Side-chain changes in a nanobody against Paraglaciecola YfcL

The nanobody covers a patch of YfcL, a protein from Paraglaciecola, made of two helical stretches and a loop. One helix shows aromatic side chains next to an aspartate and a glutamine, while the loop and the helix after it are rich in acidic residues.

Target sequence, possibly a single domain of the protein: MTITTIVEHAETYFSDVVDKGSDQQLFIAGYLHGHFSLVLATVAQQNMQSVEQFKAVLLASLENAFAKQELELQDQIETKTLVDQLFSLESVLA

Starting nanobody: QVQLVESGGGSVQAGGSLRLSCVASGDTSSIKQMGWFRQAPGKEREGVAALYRGIGLTYYADSVKGRFTVSLDNAKNTVYLQMNSLKPEDTALYYCAAGRRYGSPSRFWSAMDYWGQGTQVTVSA

Predicted complex (target, then binder):
Amino acid sequence: MTITTIVEHAETYFSDVVDKGSDQQLFIAGYLHGHFSLVLATVAQQNMQSVEQFKAVLLASLENAFAKQELELQDQIETKTLVDQLFSLESVLA
Amino acid sequence: QVQLVESGGGSVQAGGSLRLSCVASGDTSSIKQMGWFRQAPGKEREGVAALYRGIGLTYYADSVKGRFTVSLDNAKNTVYLQMNSLKPEDTALYYCAAGRRYGSPSRFWSAMDYWGQGTQVTVSA
């Protein structure tokens, strides 16, 4: 499983949420998408190849924002749940 | 500290339009979201629209979707609510609010730290 595959999977999900998602799903996906895009710039700059490293950098970006109380607690939980879903082998291979 | 001052309220006939303004002053760089709430006599205060800075998203209550538009002028620290196709049921006291953190639509109310005094909108049949 490659970073390219994860990115394609995630972008498909973001597009689907814009088209058919609830207001709550759109917010959580939009919030995550912002962090996802920032981390992708870092991935490209550092020529990163590891999916595990990519996920770790994304989670670190989110945890840094959570530590500054940027987002309500339950919204933090929903955001991290979405990260796990997007990186799950079942989700990518489905 | 952030202060919010609303303006632009008034009386209009059904089908008309109004534009509300909310000027923010003080530590405005700390604001993550701004939005509009309303409260009609005898009813609970409800969220109308929100703008999430940095995320590039807006949220609207179902009752106003397609009729109201929220926007932000960063240079003037001013958030606007353009209200079109107004109905008598839109009659309410409208409050500007701002928060230092994001609240999703499910938690929109609880994430607001600063409130204006309100501006009255009255829509006659």

Numbering runs sequentially along each chain and follows no antibody scheme. All structures and outcomes here are computed, so every statement about binding is a prediction and none is a measurement.

In the starting model, the binder's CDR2 lies over target F27 and Y31. CDR3 reaches from target D23 and Q24 across to E70, E72, D75 and E78, and CDR1 also meets E70. Each trial makes one change to the parent, meaning the best design so far.

1. Y52R is predicted to reduce affinity sharply. In the parent, this CDR2 tyrosine rests against target F27, and with arginine there is no reliable model of the complex. A flexible, charged side chain is probably a poor substitute for a ring beside a phenylalanine. The parent stays.

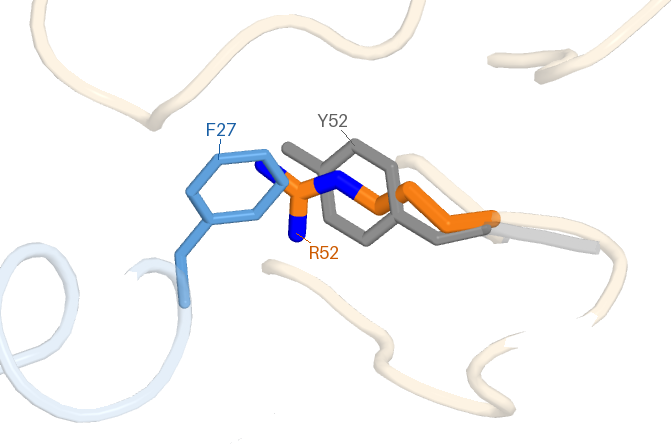
Y52R beside target F27, with the old side chain in gray, the new one in orange and target residues in blue. Dashes in these pictures mark polar contacts in a single prediction; some don't hold up in repeat predictions, and the text doesn't count them.

2. Y52M hinders predicted binding severely. Methionine could in principle offer target F27 a nonpolar partner, yet the complex again cannot be modelled with confidence. Taken with the arginine result, this suggests that the flat, rigid shape of tyrosine matters as well as its hydrophobicity. Y52 is kept.

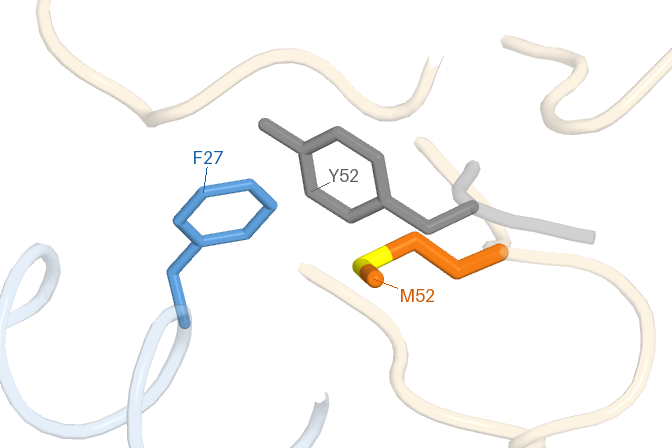
Y52M shown with target F27.

3. For Y102I, the computed verdict is destabilizing for binding. This CDR3 tyrosine touches target F27, Y31 and E70 and makes a backbone-to-backbone hydrogen bond with E70. Isoleucine keeps that bond and adds one to E72, but packs only against F27. Binder A111 gains contact with target E72, while binder I55, L57 and Y59 lose contact with F27, L26 and D23, respectively. The smaller, branched side chain seems to seat the binder less well, and the change is dropped.

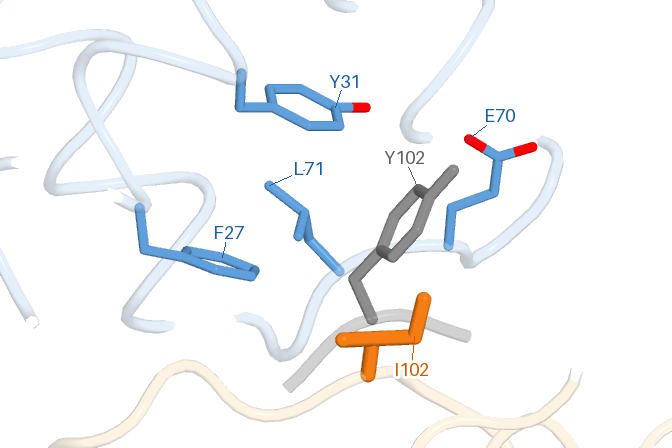
Y102I among target F27, Y31, E70 and L71.

4. Judged against the parent, R107D gives greatly diminished predicted binding. The CDR3 arginine lies along target E72, Q74 and D75 and forms salt bridges with D75 and E78. The variant has no dependable docked structure. Aspartate would bring a negative charge to an acidic cluster, so lost attraction and added repulsion are both plausible causes. R107 stays.

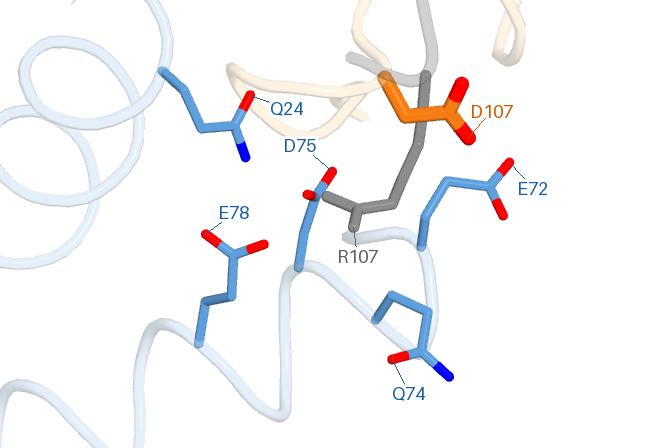
R107D laid onto the earlier design's pose, with target Q24, E72, Q74, D75 and E78.

5. I55R is a strongly affinity-reducing change in the prediction. The CDR2 isoleucine sits against target F27, G30 and Y31, a largely nonpolar stretch of helix. With arginine, the binder finds no convincing placement. A long, charged side chain is likely hard to accommodate on that surface, and the parent is unchanged.

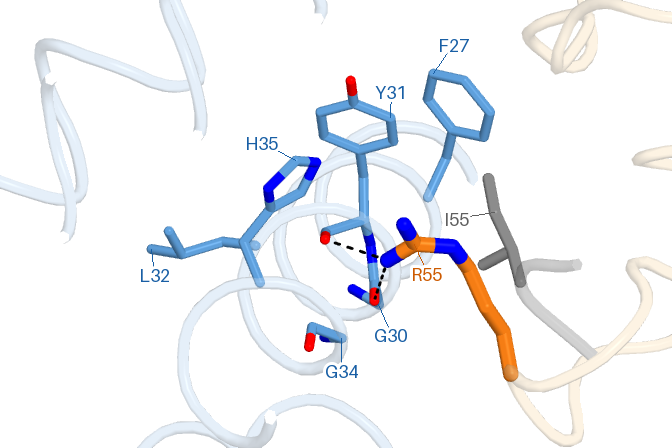
I55R near target F27, G30, Y31, L32, G34 and H35.

6. R101H is expected to hinder binding. This CDR3 arginine leans on target E70 and forms a salt bridge with E72. Histidine instead touches target Q69 and hydrogen bonds to its backbone. Being shorter and mostly uncharged, it apparently cannot replace what arginine offers the acidic loop. R101 is retained.

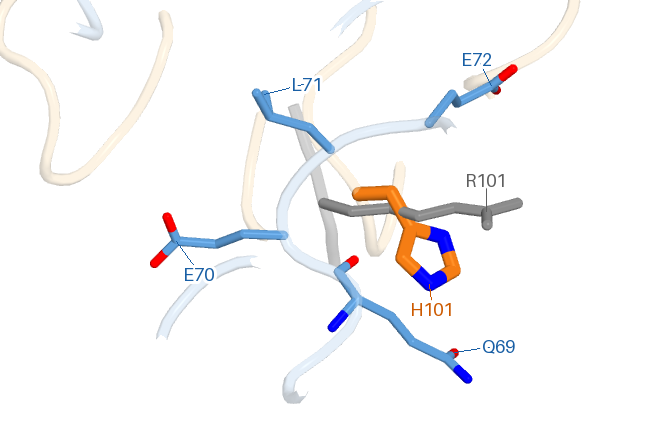
R101H with the target loop residues Q69, E70, L71 and E72.

7. Y102P comes out as heavily destabilizing for the modelled complex. The tyrosine's contacts with target F27, Y31 and E70 give way to an uncertain binding mode. Proline removes the aromatic ring, has no backbone NH and restricts the loop's shape, any of which could upset the backbone pairing with E70. It is not carried forward.

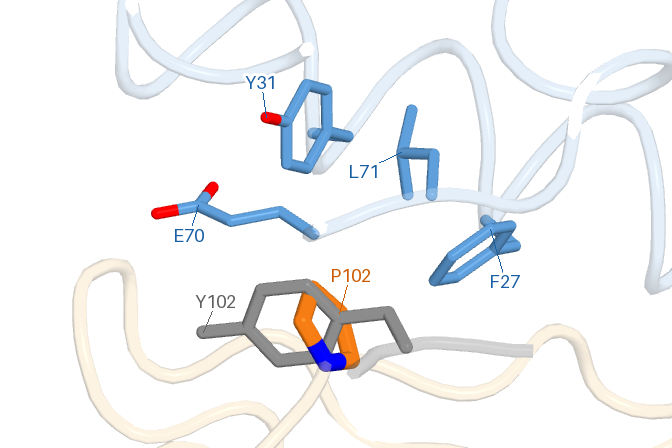
Y102P shown with target F27, Y31, E70 and L71.

8. Relative to the parent, S104F confers much weaker predicted binding. This CDR3 serine hydrogen bonds to target Q24 and D75, makes a backbone hydrogen bond to D75 as well, and nestles against F27. No trustworthy complex emerges with phenylalanine. The likely reading is a tight, polar niche where a large ring has too little room and no hydroxyl to offer. S104 stays.

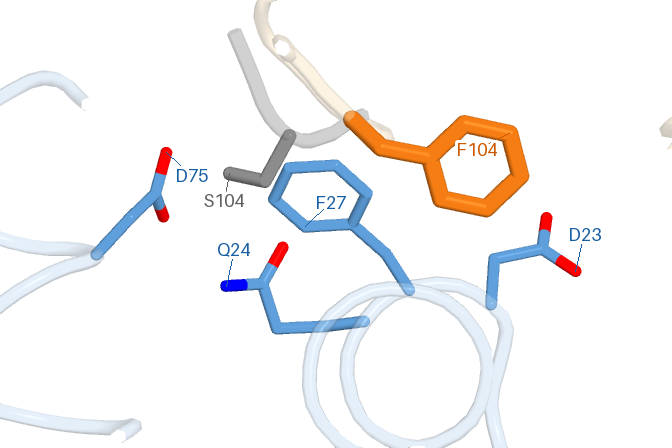
S104F amid target D23, Q24, F27 and D75.

9. R107Q is computed to lower affinity by a wide margin. Glutamine can hydrogen bond but cannot form the arginine's salt bridges with target D75 and E78, and the binder's position becomes unreliable. Since no negative charge is added this time, repulsion alone is unlikely to explain the trouble at this site. The parent stands.

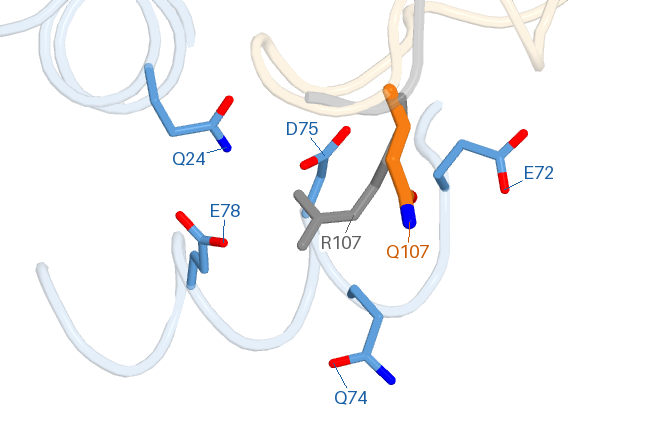
R107Q superimposed on the earlier design's pose, near target Q24, E72, Q74, D75 and E78.

10. R107L greatly hinders predicted binding. Leucine might mimic the arginine's nonpolar stem along target E72, Q74 and D75, but it too yields no credible complex. Acidic, neutral polar and hydrophobic replacements all fare badly, which points to a need for arginine's positive charge and reach. R107 remains.

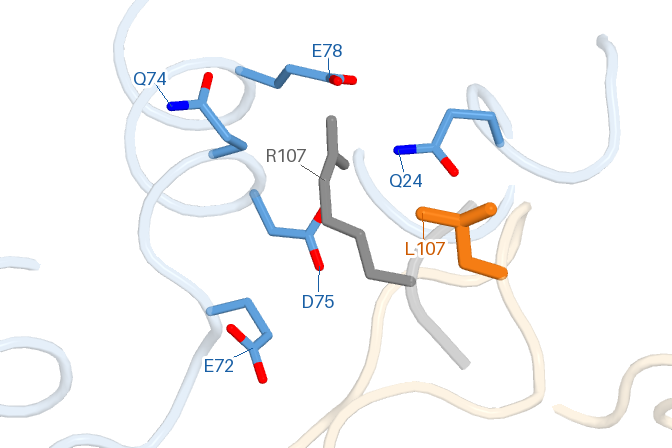
R107L placed on the earlier design's pose, with target Q24, E72, Q74, D75 and E78.

11. On K32G, the prediction is destabilizing for binding. The CDR1 lysine forms a salt bridge with target E70, whereas glycine makes no lasting contact. Elsewhere, binder S106 gains packing against target Q24 and binder L57 leaves target L26. The missing charge pair is the simplest explanation, though glycine may also loosen the loop. The lysine is kept.

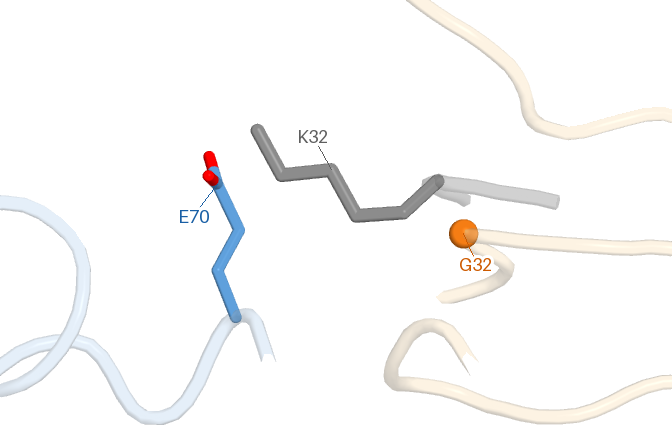
K32G beside target E70.

12. Compared with the parent, I55L confers improved predicted binding. Leucine keeps the isoleucine's contacts with target F27 and Y31 but not with G30, and binder L57 loses its contact with target L26. Those losses do not explain a gain. Possibly leucine, which stays nonpolar but branches further from the backbone, fits the aromatic surface more comfortably. This variant becomes the parent.

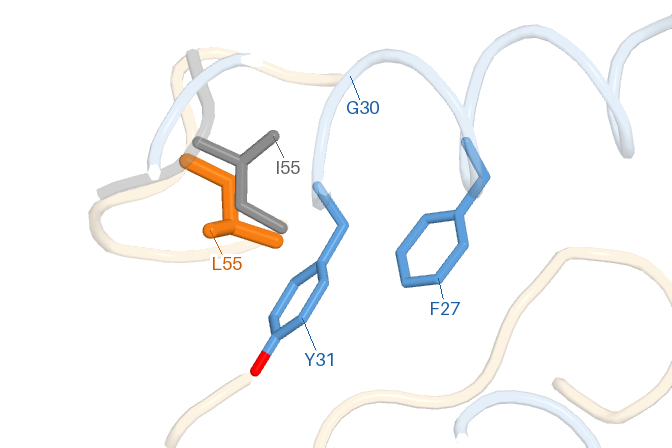
I55L against target F27, G30 and Y31.

13. S29F is predicted to be roughly affinity-neutral. Neither serine nor phenylalanine at this CDR1 position stays in touch with the target. A larger hydrophobic side chain presumably adds little when it has no partner within reach. The parent, carrying I55L alone, stays.

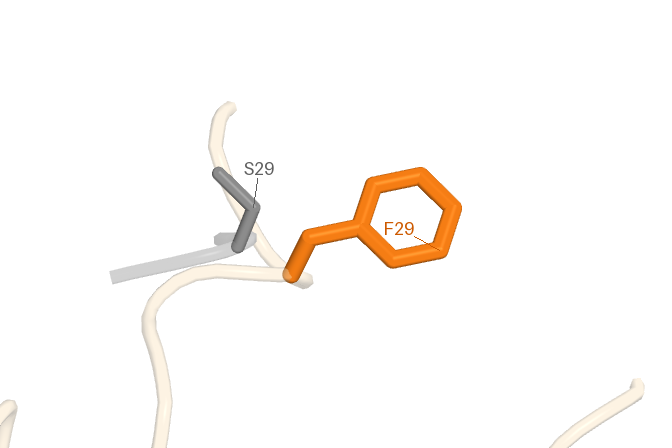
S29F, with no target residue close enough to be drawn.

14. S106K helps binding in the model. This CDR3 serine hydrogen bonds to target Q24 through both its side chain and its backbone. Lysine keeps the backbone bond and trades the other for packing against Q24, while binder R101 picks up contact with target Q69. Extra positive charge may also suit this acidic surface, although no new salt bridge appears. The parent now carries I55L/S106K.

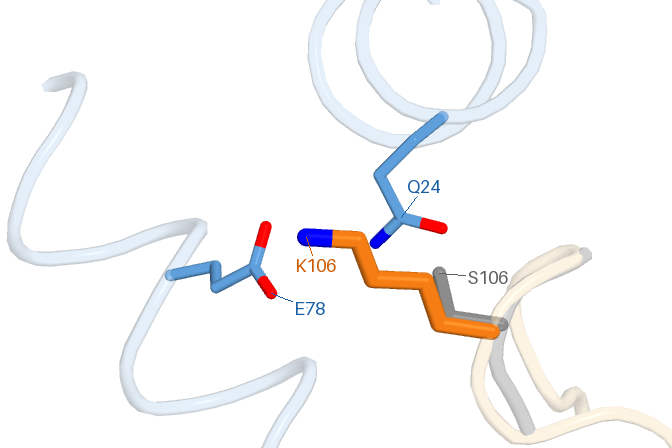
S106K with target Q24 and E78.

15. For Y102E, the computed verdict is strongly destabilizing for binding. In the current parent, the tyrosine packs against target E70 and pairs backbone to backbone with E70 and E72. Glutamate preserves the pairing but loses the packing, and binder L57 comes away from target F27. A negative charge beside the acidic loop probably adds to the cost. As with isoleucine, backbone bonds alone seem not to make up for the missing ring, so Y102 stays.

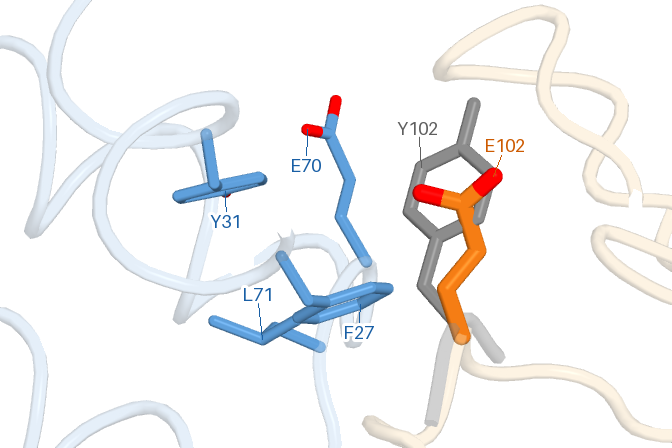
Y102E near target F27, Y31, E70 and L71.

16. Set against the parent, L55Q gives far weaker predicted binding. The leucine, which in this parent touches only target Y31, is replaced by a side chain with no persistent target contact. Binder Y59 gains contact with target F27, evidently without compensating. Glutamine is close to leucine in size, so this result and the arginine one together suggest that position 55 needs to be nonpolar. L55 is kept.

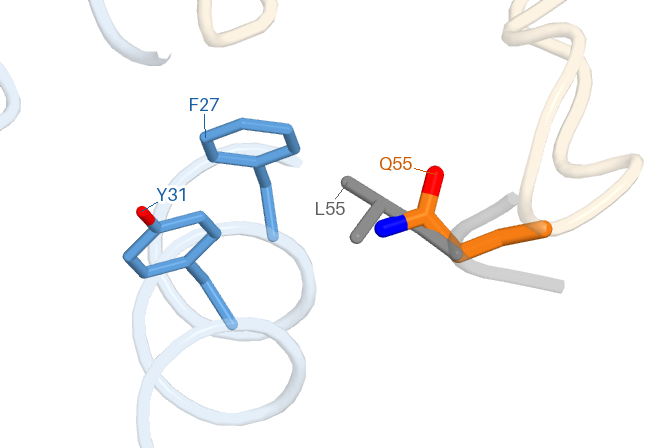
L55Q shown with target F27 and Y31.

17. W109E is predicted to enhance affinity. Neither tryptophan nor glutamate at this CDR3 position holds a contact with the target, and the only difference at the interface is that binder R101 lets go of target Q69. The contacts do not account for the result, though an indirect effect on the shape of CDR3 is conceivable. The change joins the parent.

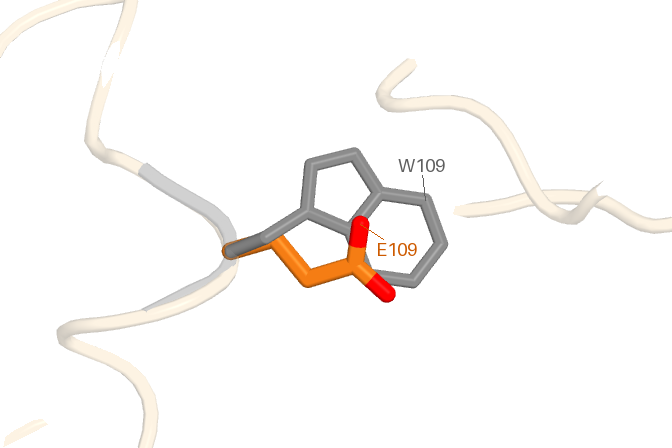
W109E, with no target residue near enough to be shown.

18. Y59R is expected to hinder binding. The CDR2 tyrosine rests on target D23, and although arginine might seem a natural partner for an aspartate, it settles into no contact with the target. The ring's packing is apparently lost with no salt bridge in return. Binder K65 already pairs with D23, which may leave less to gain. Y59 stays.

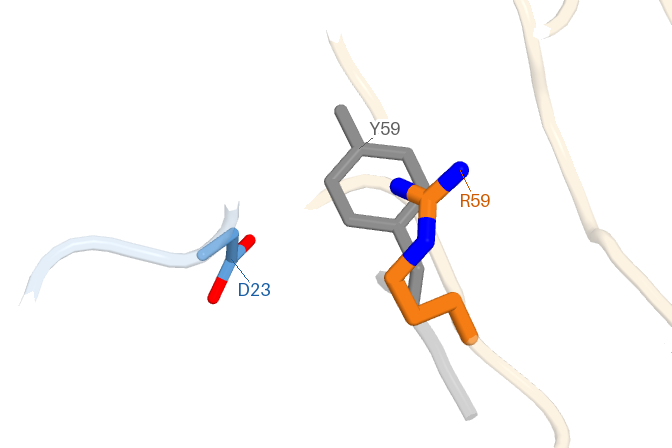
Y59R beside target D23.

The best design overall is I55L/S106K/W109E. It is predicted to bind far better than the starting nanobody, and its interface is modelled with confidence.

Final sequence: QVQLVESGGGSVQAGGSLRLSCVASGDTSSIKQMGWFRQAPGKEREGVAALYRGLGLTYYADSVKGRFTVSLDNAKNTVYLQMNSLKPEDTALYYCAAGRRYGSPKRFESAMDYWGQGTQVTVSA

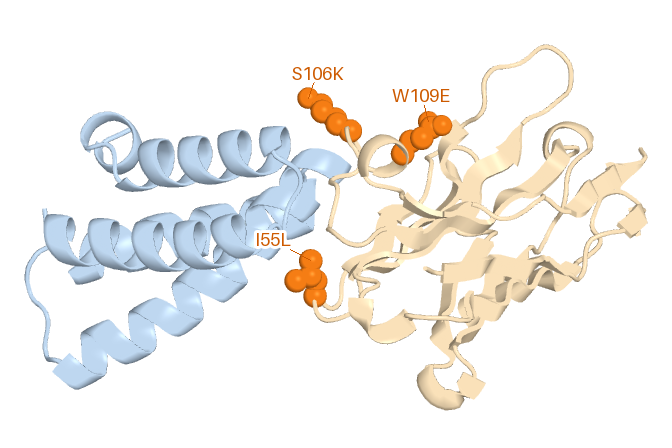
The whole final complex, with the target in pale blue, the binder in pale orange and the side chains that differ from the start as orange spheres.

On the target's aromatic helix, the predictions favor uncharged, well-fitting binder side chains: tyrosine at 52 against F27, leucine at 55 against Y31, and tyrosine at 59 against D23. Binder L57 and P105 also cover F27, though neither is varied here. Arginine at any of 52, 55 and 59 is disfavored, as are methionine at 52 and glutamine at 55.

On the acidic side, the predictions favor long, basic side chains, above all R107 facing target D75 and E78. Binder R101 and K32 are also preferred to the replacements tried, although in the final model R101 only packs along target E70, L71 and E72, and neither holds a steady salt bridge. Between the two regions, the binder does best with tyrosine at 102, its backbone paired with target E70 and E72, a small hydrogen-bonding serine at 104 for target Q24 and D75, and lysine at 106 along Q24.

The changes to avoid are those that strip positive charge from the acidic side, put an acid directly against it, crowd position 104 or remove the ring at 102. Away from the contact surface, the predictions are indifferent to phenylalanine at 29 and favor glutamate over tryptophan at 109, for reasons the interface does not reveal.